# A nanobody against isopentenyl-diphosphate Delta-isomerase

The target, from Dictyostelium discoideum: MATKSNEENIAEFKGHNEIQIELMKEECIVVDNDDKPIRPGSKKETHLMVNINNGLLHRAFSIFLFNGEGKLLLQQRALEKITFPGYWTNTVCSHPLWIVGSELVEENAQGVKIAAKRKLNHELGVPLDQVNIDDFTFMTKIHYKSESKEDPQWGEHEIDHILIMQKDGITINAEPNEVMDYKYVSQEELDQLFKDEDEGKVKVTPWFRLIALNHLKPWWNNLNNLKPLVEPTNTIHRY

The starting nanobody: EVQLVESGGGVVQPGGSLRLSCVASRIIVSDDIMAWYRQTPGNQRDWLATIDFFDIKAYADSVKGRFTVSRDNAKNTVYLQMNSLRPEDTALYYCRDIDFRYWGQGTLVTVSS

Here is the predicted structure of the unmutated complex.
Amino acid sequence: MATKSNEENIAEFKGHNEIQIELMKEECIVVDNDDKPIRPGSKKETHLMVNINNGLLHRAFSIFLFNGEGKLLLQQRALEKITFPGYWTNTVCSHPLWIVGSELVEENAQGVKIAAKRKLNHELGVPLDQVNIDDFTFMTKIHYKSESKEDPQWGEHEIDHILIMQKDGITINAEPNEVMDYKYVSQEELDQLFKDEDEGKVKVTPWFRLIALNHLKPWWNNLNNLKPLVEPTNTIHRY
Amino acid sequence: EVQLVESGGGVVQPGGSLRLSCVASRIIVSDDIMAWYRQTPGNQRDWLATIDFFDIKAYADSVKGRFTVSRDNAKNTVYLQMNSLRPEDTALYYCRDIDFRYWGQGTLVTVSS
């Protein structure tokens, strides 16, 4: 990858990995408080706390992938990541891109499902032919804000679209610049993970902890019949 | 490894046309989301056009109506047809996958007045 860029040593990026700096140029979908698209905004712009504190909000998605045994796939974010490096989190957390026209499609959450398929491939190396966008179930929207403790000029402020998929036999070949580890956990193992976090042994992303504490168990207990738990697209849980 | 090789650049007069090609190896461009960017010295790379899994295309305002992205699956190639070229289109042009996993060397376009 070519590493030369005029932005390479911008003060906000000092000490960060060049691949991660380049990814900060991608165009997120800036939304209003009701998840209505407004304009593009770079990943840098949407993740700087100075802008977040002035109300800047973007569309995101979170994947919760379960295997056939009902275990949840977690990832550990790579140390290279600008926000929340080294933290354990749900399967994938990312965002649709303004410059990808199909990722703007809101009907049946199609845009975030397309972006989810793309990011499973990007972050976890899941072959594109193993995932159909119809394998995802859209559950609800979560609005949250959080500052990254490792570098508090960065944070997250998102309308997070929650997607669930249960699938066996996926191939994982994680991208080391994005993911440093992964594992499948049972509900009991997830409870232990949060206990380990309480004891300072591991770090867990605040959005994953928030979703797990407030939303995840009913979904997890009903993987074979999620449809009655799906909420209308205008429902947003504010945190 | 995966390679993206851009070609078709050159020198052209204002109002002229060029067709850029991006040939991929070890990935299938029809299964990926591909984009064109350009860069002038001292500036950030500018997004120009995207073609997605479904052949849905998007363009930056600065090139809309003048540039067209397409692909030829049999040749594993993405194209950028550039019409009505202007001196400000002078740049190094890159094709890339949208997640910045793969990188070509670029092809230089010079629009001389």

The site combines a target loop, Leu97 to Val100, and the adjoining Gly101 and Ser102 with helical surface carrying Ile114, Arg118, Asn121, His122 and Leu128. The binder's second recognition loop, CDR2, lies around target Ser102, while CDR3 reaches toward target Arg118 and His122. Numbering runs sequentially along each chain, without an antibody scheme.

All structures and binding changes here are computed, not measured. Each step edits the working design, the best so far.

## CDR2 beside the target loop

Step 1 is F54Y, where binder Phe54 rests against target Ile114. With this edit, the target is predicted to find the binder an essentially unchanged partner, so Phe54 stays. Tyrosine keeps the contact, and its hydroxyl apparently adds little.

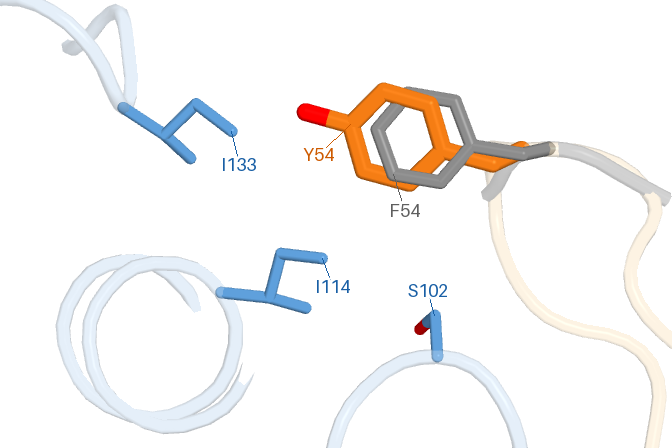
F54Y, with the old side chain gray, the new one orange, and target Ser102, Ile114 and Ile133 blue. Each close-up shows one of several predicted models, with close polar atoms joined by dashes; the text goes by what most predictions agree on, which may be fewer bonds.

Step 2, D52H, replaces an aspartate that hydrogen-bonds to both the backbone and side chain of target Ser102. It renders the binder far less potent in predicted binding and is dropped. No reliable placement emerges; histidine probably cannot reproduce the compact carboxylate's bonding geometry.

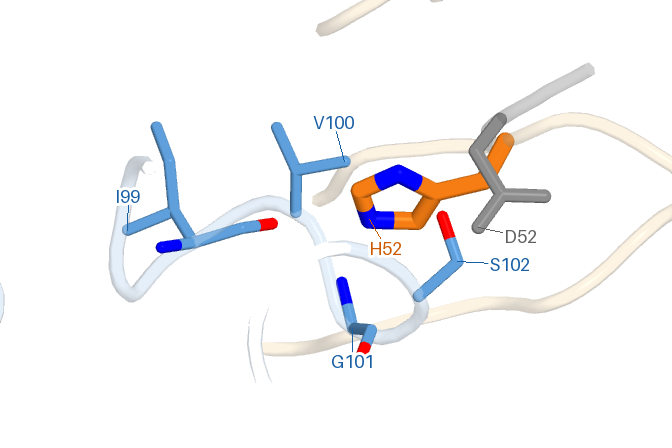
D52H laid onto the earlier pose, beside target Ile99 to Ser102.

## CDR3 and the flanks of CDR2

Step 3, R101L, replaces an arginine that hydrogen-bonds to target Asn121 and touches His122. The variant behaves as an improved binder in the model and becomes the working design. Leu101 meets target Glu22 and Leu23, while binder Phe100 leaves them for target His122. Binder Arg96 loses its salt bridge to target Glu22, so better nonpolar packing may outweigh the lost polar contacts.

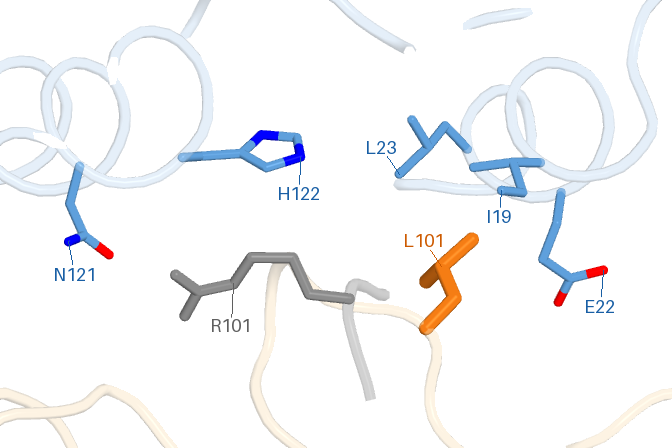
R101L among target Glu22, Leu23, Asn121 and His122.

Step 4 is A58M+D99N. Binder Ala58 only grazes target Ile99 and Gly101. Binder Asp99 forms salt bridges with target Arg118 and Lys119 and touches His122, but lies near the like-charged Glu26. The pair strengthens predicted binding and is kept. In a shifted pose, Met58 settles against target Ile99 and Gly101, and Asn99 brushes target Arg118, Asn121 and Leu128. Fuller packing or relief of repulsion could be responsible; this step cannot separate them.

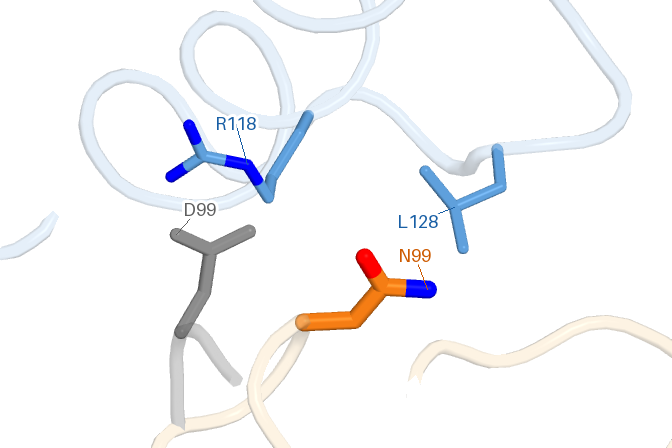
D99N near target Arg118 and Leu128, with the old binder laid onto the new pose.

Step 5, F54L, replaces a ring that now touches target Ser102 and Ile114. The variant shows better computed binding and is carried forward. Leu54 retains only the Ser102 contact, so the contacts do not explain the gain.

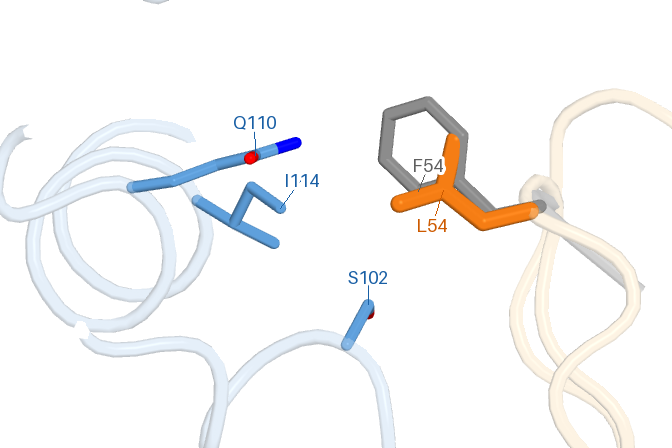
F54L beside target Ser102, Gln110 and Ile114.

Step 6, F100G, removes a ring that by now lies against target Asn121 and Leu128. The binder's modelled interaction is weaker than that of the working design, so Phe100 stays. Glycine makes no lasting target contact, and probably sacrifices buried surface while loosening the loop.

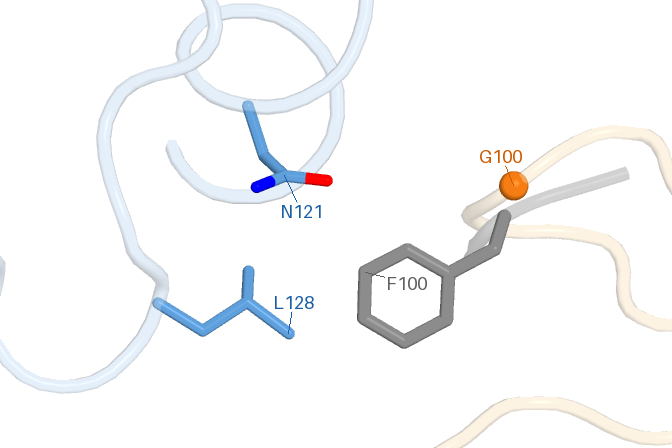
F100G beside target Asn121 and Leu128.

Step 7 is L54D+I56V. Both old side chains touch target Ser102, and binder Ile56 also covers target Gly101. The target is expected to find this variant a far looser partner, and it is set aside. The pose shifts, Asp54 finds no steady partner, Val56 touches only target Ser102, and binder Asp52 loses its bond to that residue's backbone. An unpaired charge and reduced packing may both contribute.

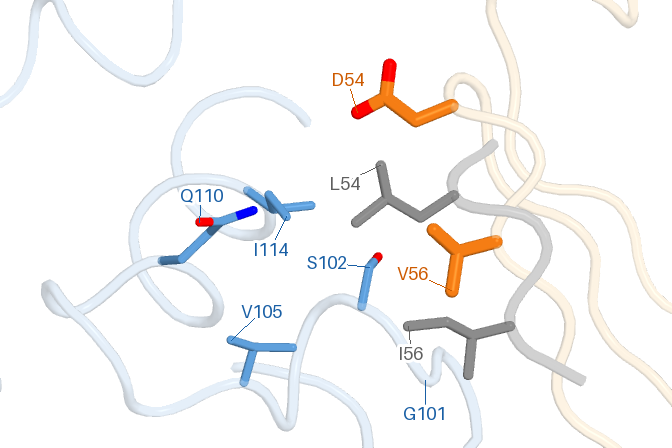
L54D+I56V near target Gly101, Ser102 and Ile114.

Step 8 is L54F+L101T. Binder Leu54 touches target Ser102, and binder Leu101 now rests on target His122. The pair renders the binder far less potent in predicted binding, so both leucines stay. In a shifted pose, Phe54 regains target Ile114 and Thr101 meets target Ile19, Glu22 and Leu23, but binder Asn99 and Phe100 lose target Leu128. Step 5 suggests that phenylalanine carries some of the cost; threonine's share is unknown.

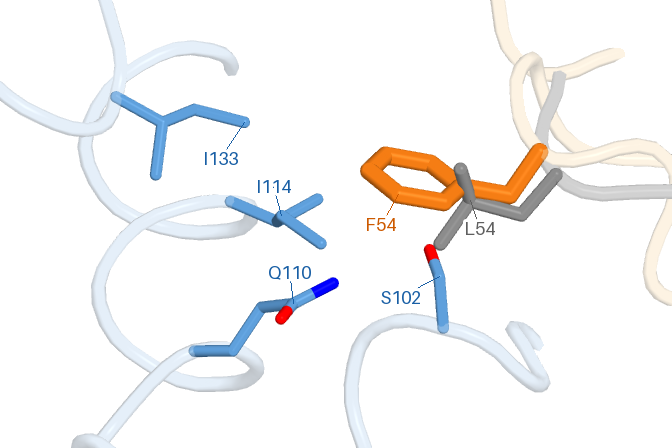
L54F beside target Ser102, Ile114 and Ile133.

Step 9 makes I56V alone, shortening the side chain that spans target Gly101 and Ser102. The variant behaves as a compromised binder in the model and is dropped. Val56 reaches only Gly101, suggesting that isoleucine's extra carbon provides useful packing. The loss is smaller than in step 7, implying that L54D added to the damage there.

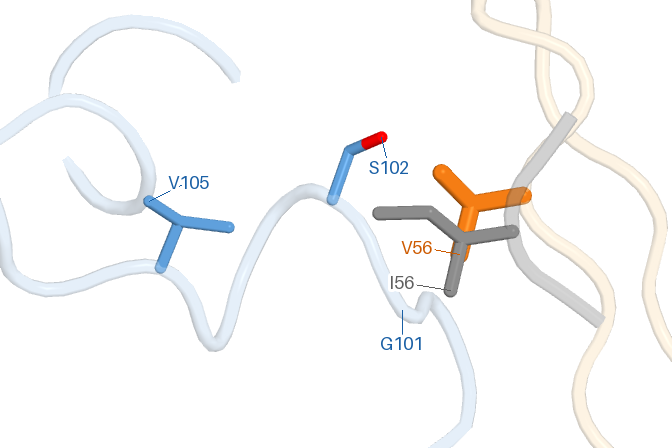
I56V beside target Gly101, Ser102 and Val105.

## CDR1 and CDR3 near the helical surface

Step 10, I33W, enlarges a CDR1 residue that touches target Val100. It greatly weakens predicted binding and is discarded. Trp33 keeps that contact and reaches target Arg118 and Leu128, but the pose shifts and CDR3 loses contacts with target Leu128 and His122. The bulky ring probably displaces its neighbors: one residue can gain contacts at the whole interface's expense.

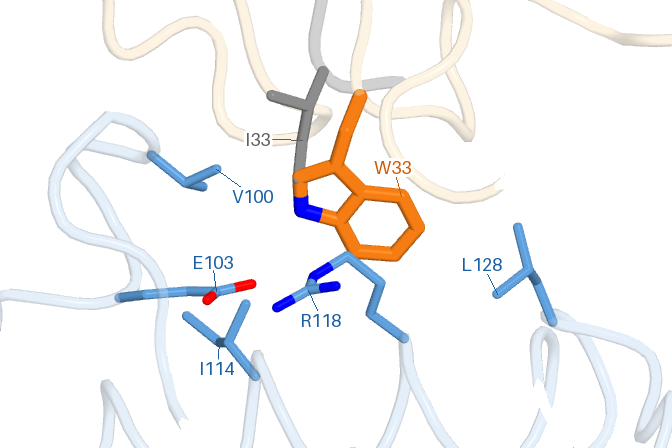
I33W among target Val100, Arg118 and Leu128.

Step 11 is I33S+N99Y, at binder residues touching target Val100 and Leu128, respectively. The variant shows essentially unchanged computed binding, and the working design stands. Ser33 still meets target Val100, while Tyr99 lies against target Arg118 and Leu128; binder Phe100 loses the latter. Both edits may be tolerated, or one may offset the other.

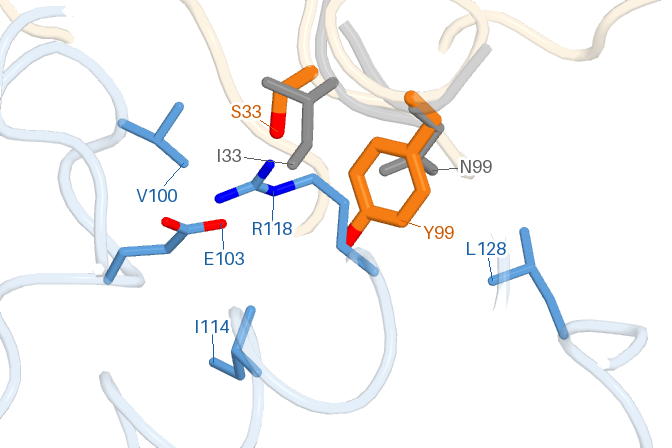
I33S+N99Y among target Val100, Arg118 and Leu128.

Step 12, L101H, replaces the leucine against target His122. Carrying it, the binder is predicted to interact more weakly than the working design, so Leu101 stays. Histidine touches the same residue, leaving the loss unexplained by contacts alone. A preference for a nonpolar side chain would fit both this result and step 3.

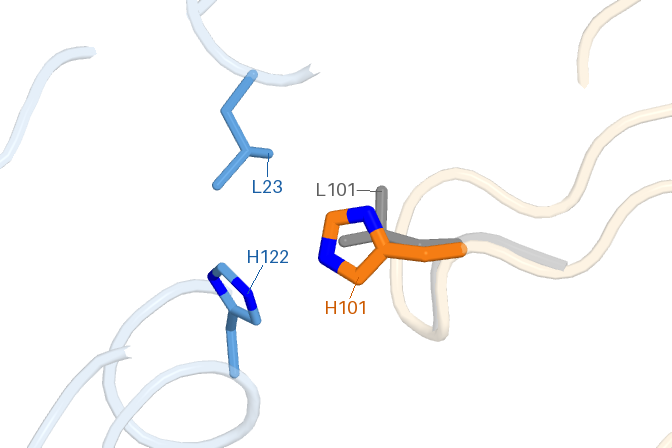
L101H near target Leu23 and His122.

## Around target Gly101, Ser102 and Asn121

Step 13, M58S, shortens the methionine lying across target Ile99 and Gly101. The target is predicted to find this binder a looser partner, and Met58 remains. Ser58 hydrogen-bonds to the backbone of target Gly101 but gives up the packing. Such a bond must compete with water, and probably cannot repay the lost hydrophobic contact.

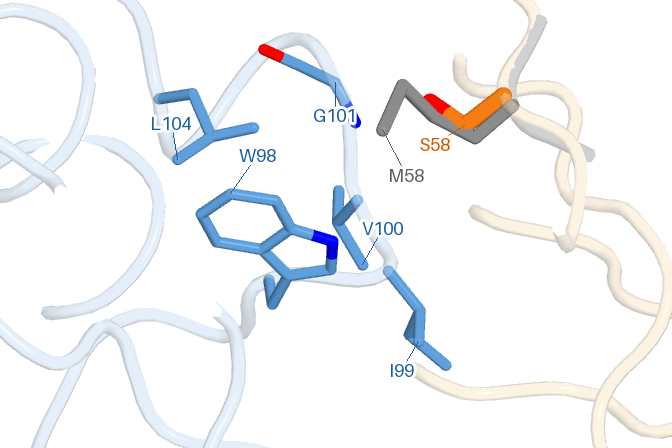
M58S beside target Ile99, Gly101 and Leu104.

Step 14, D52L, replaces the aspartate hydrogen-bonded to target Ser102 with a similarly shaped nonpolar residue. It renders the binder far less potent in modelled binding and is rejected. The complex has no dependable arrangement. Since leucine's side chain cannot hydrogen-bond, shape alone seems insufficient here.

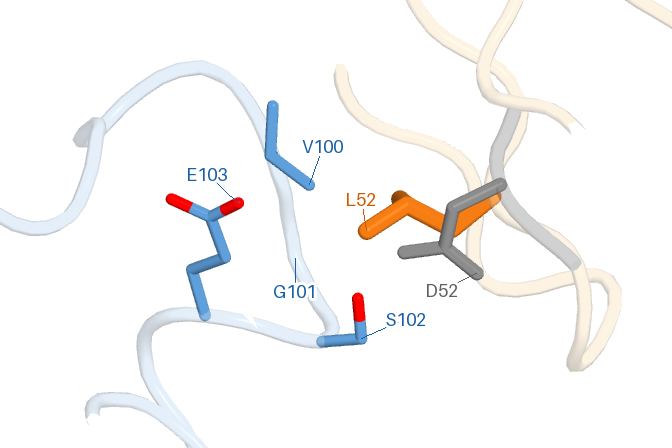
D52L laid onto the earlier pose, beside target Val100 to Glu103.

Step 15, D52F+M58L, changes that same aspartate and the methionine covering target Ile99 and Gly101. The variant behaves as a severely compromised binder in the prediction and is dropped. Its placement is again uncertain. Losing Asp52 could suffice, given steps 2 and 14, so M58L cannot be judged.

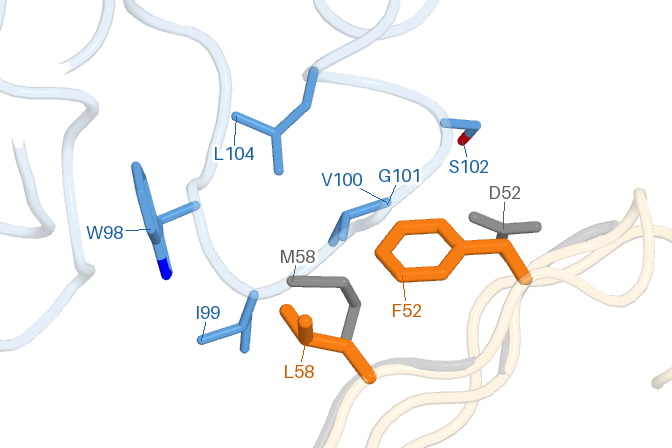
D52F+M58L laid onto the earlier pose, near target Ile99, Gly101 and Ser102.

Step 16, F100Y, adds a hydroxyl to the ring against target Asn121 and Leu128. It leaves predicted binding about the same, and Phe100 is retained. Tyrosine keeps both contacts, suggesting that the shared ring does the work.

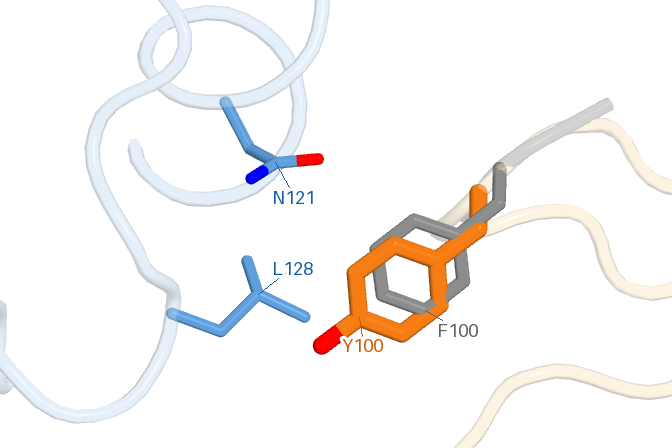
F100Y beside target Asn121 and Leu128.

## The whole interface

The best design carries F54L+A58M+D99N+R101L. Its interface is modelled with confidence, and it is predicted to bind far better than the starting nanobody.

Its sequence: EVQLVESGGGVVQPGGSLRLSCVASRIIVSDDIMAWYRQTPGNQRDWLATIDFLDIKMYADSVKGRFTVSRDNAKNTVYLQMNSLRPEDTALYYCRDINFLYWGQGTLVTVSS

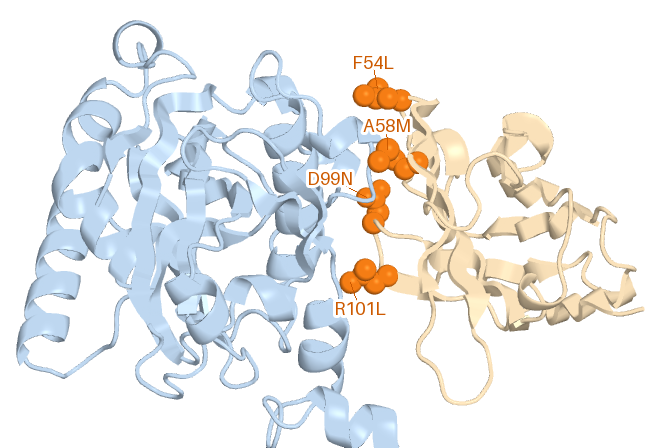
The final complex, with the target pale blue, the binder pale orange and side chains that differ from the start as orange spheres.

The predictions favor a binder that grips target Ile99 to Ser102 with hydrogen bonds surrounded by nonpolar packing. Binder Asp52 bonds to target Ser102, and every variant lacking it fares far worse. Around it, the preferred binder residues are leucine at 54, isoleucine at 56 and methionine at 58. Binder Trp47 and Thr50 hold target Ile99, and binder Phe53 meets target Ile114, though these positions are untested.

Along the helical surface, the predictions favor an aromatic ring at binder position 100, against target Asn121 and Leu128, and leucine at 101, against target His122. Neutral asparagine or tyrosine appears acceptable at binder position 99, although neither is tested alone. In the binder, the predictions argue against tryptophan's bulk at 33, trimming 56, 58 or 100, arginine or histidine at 101, and probably a negative charge at 54.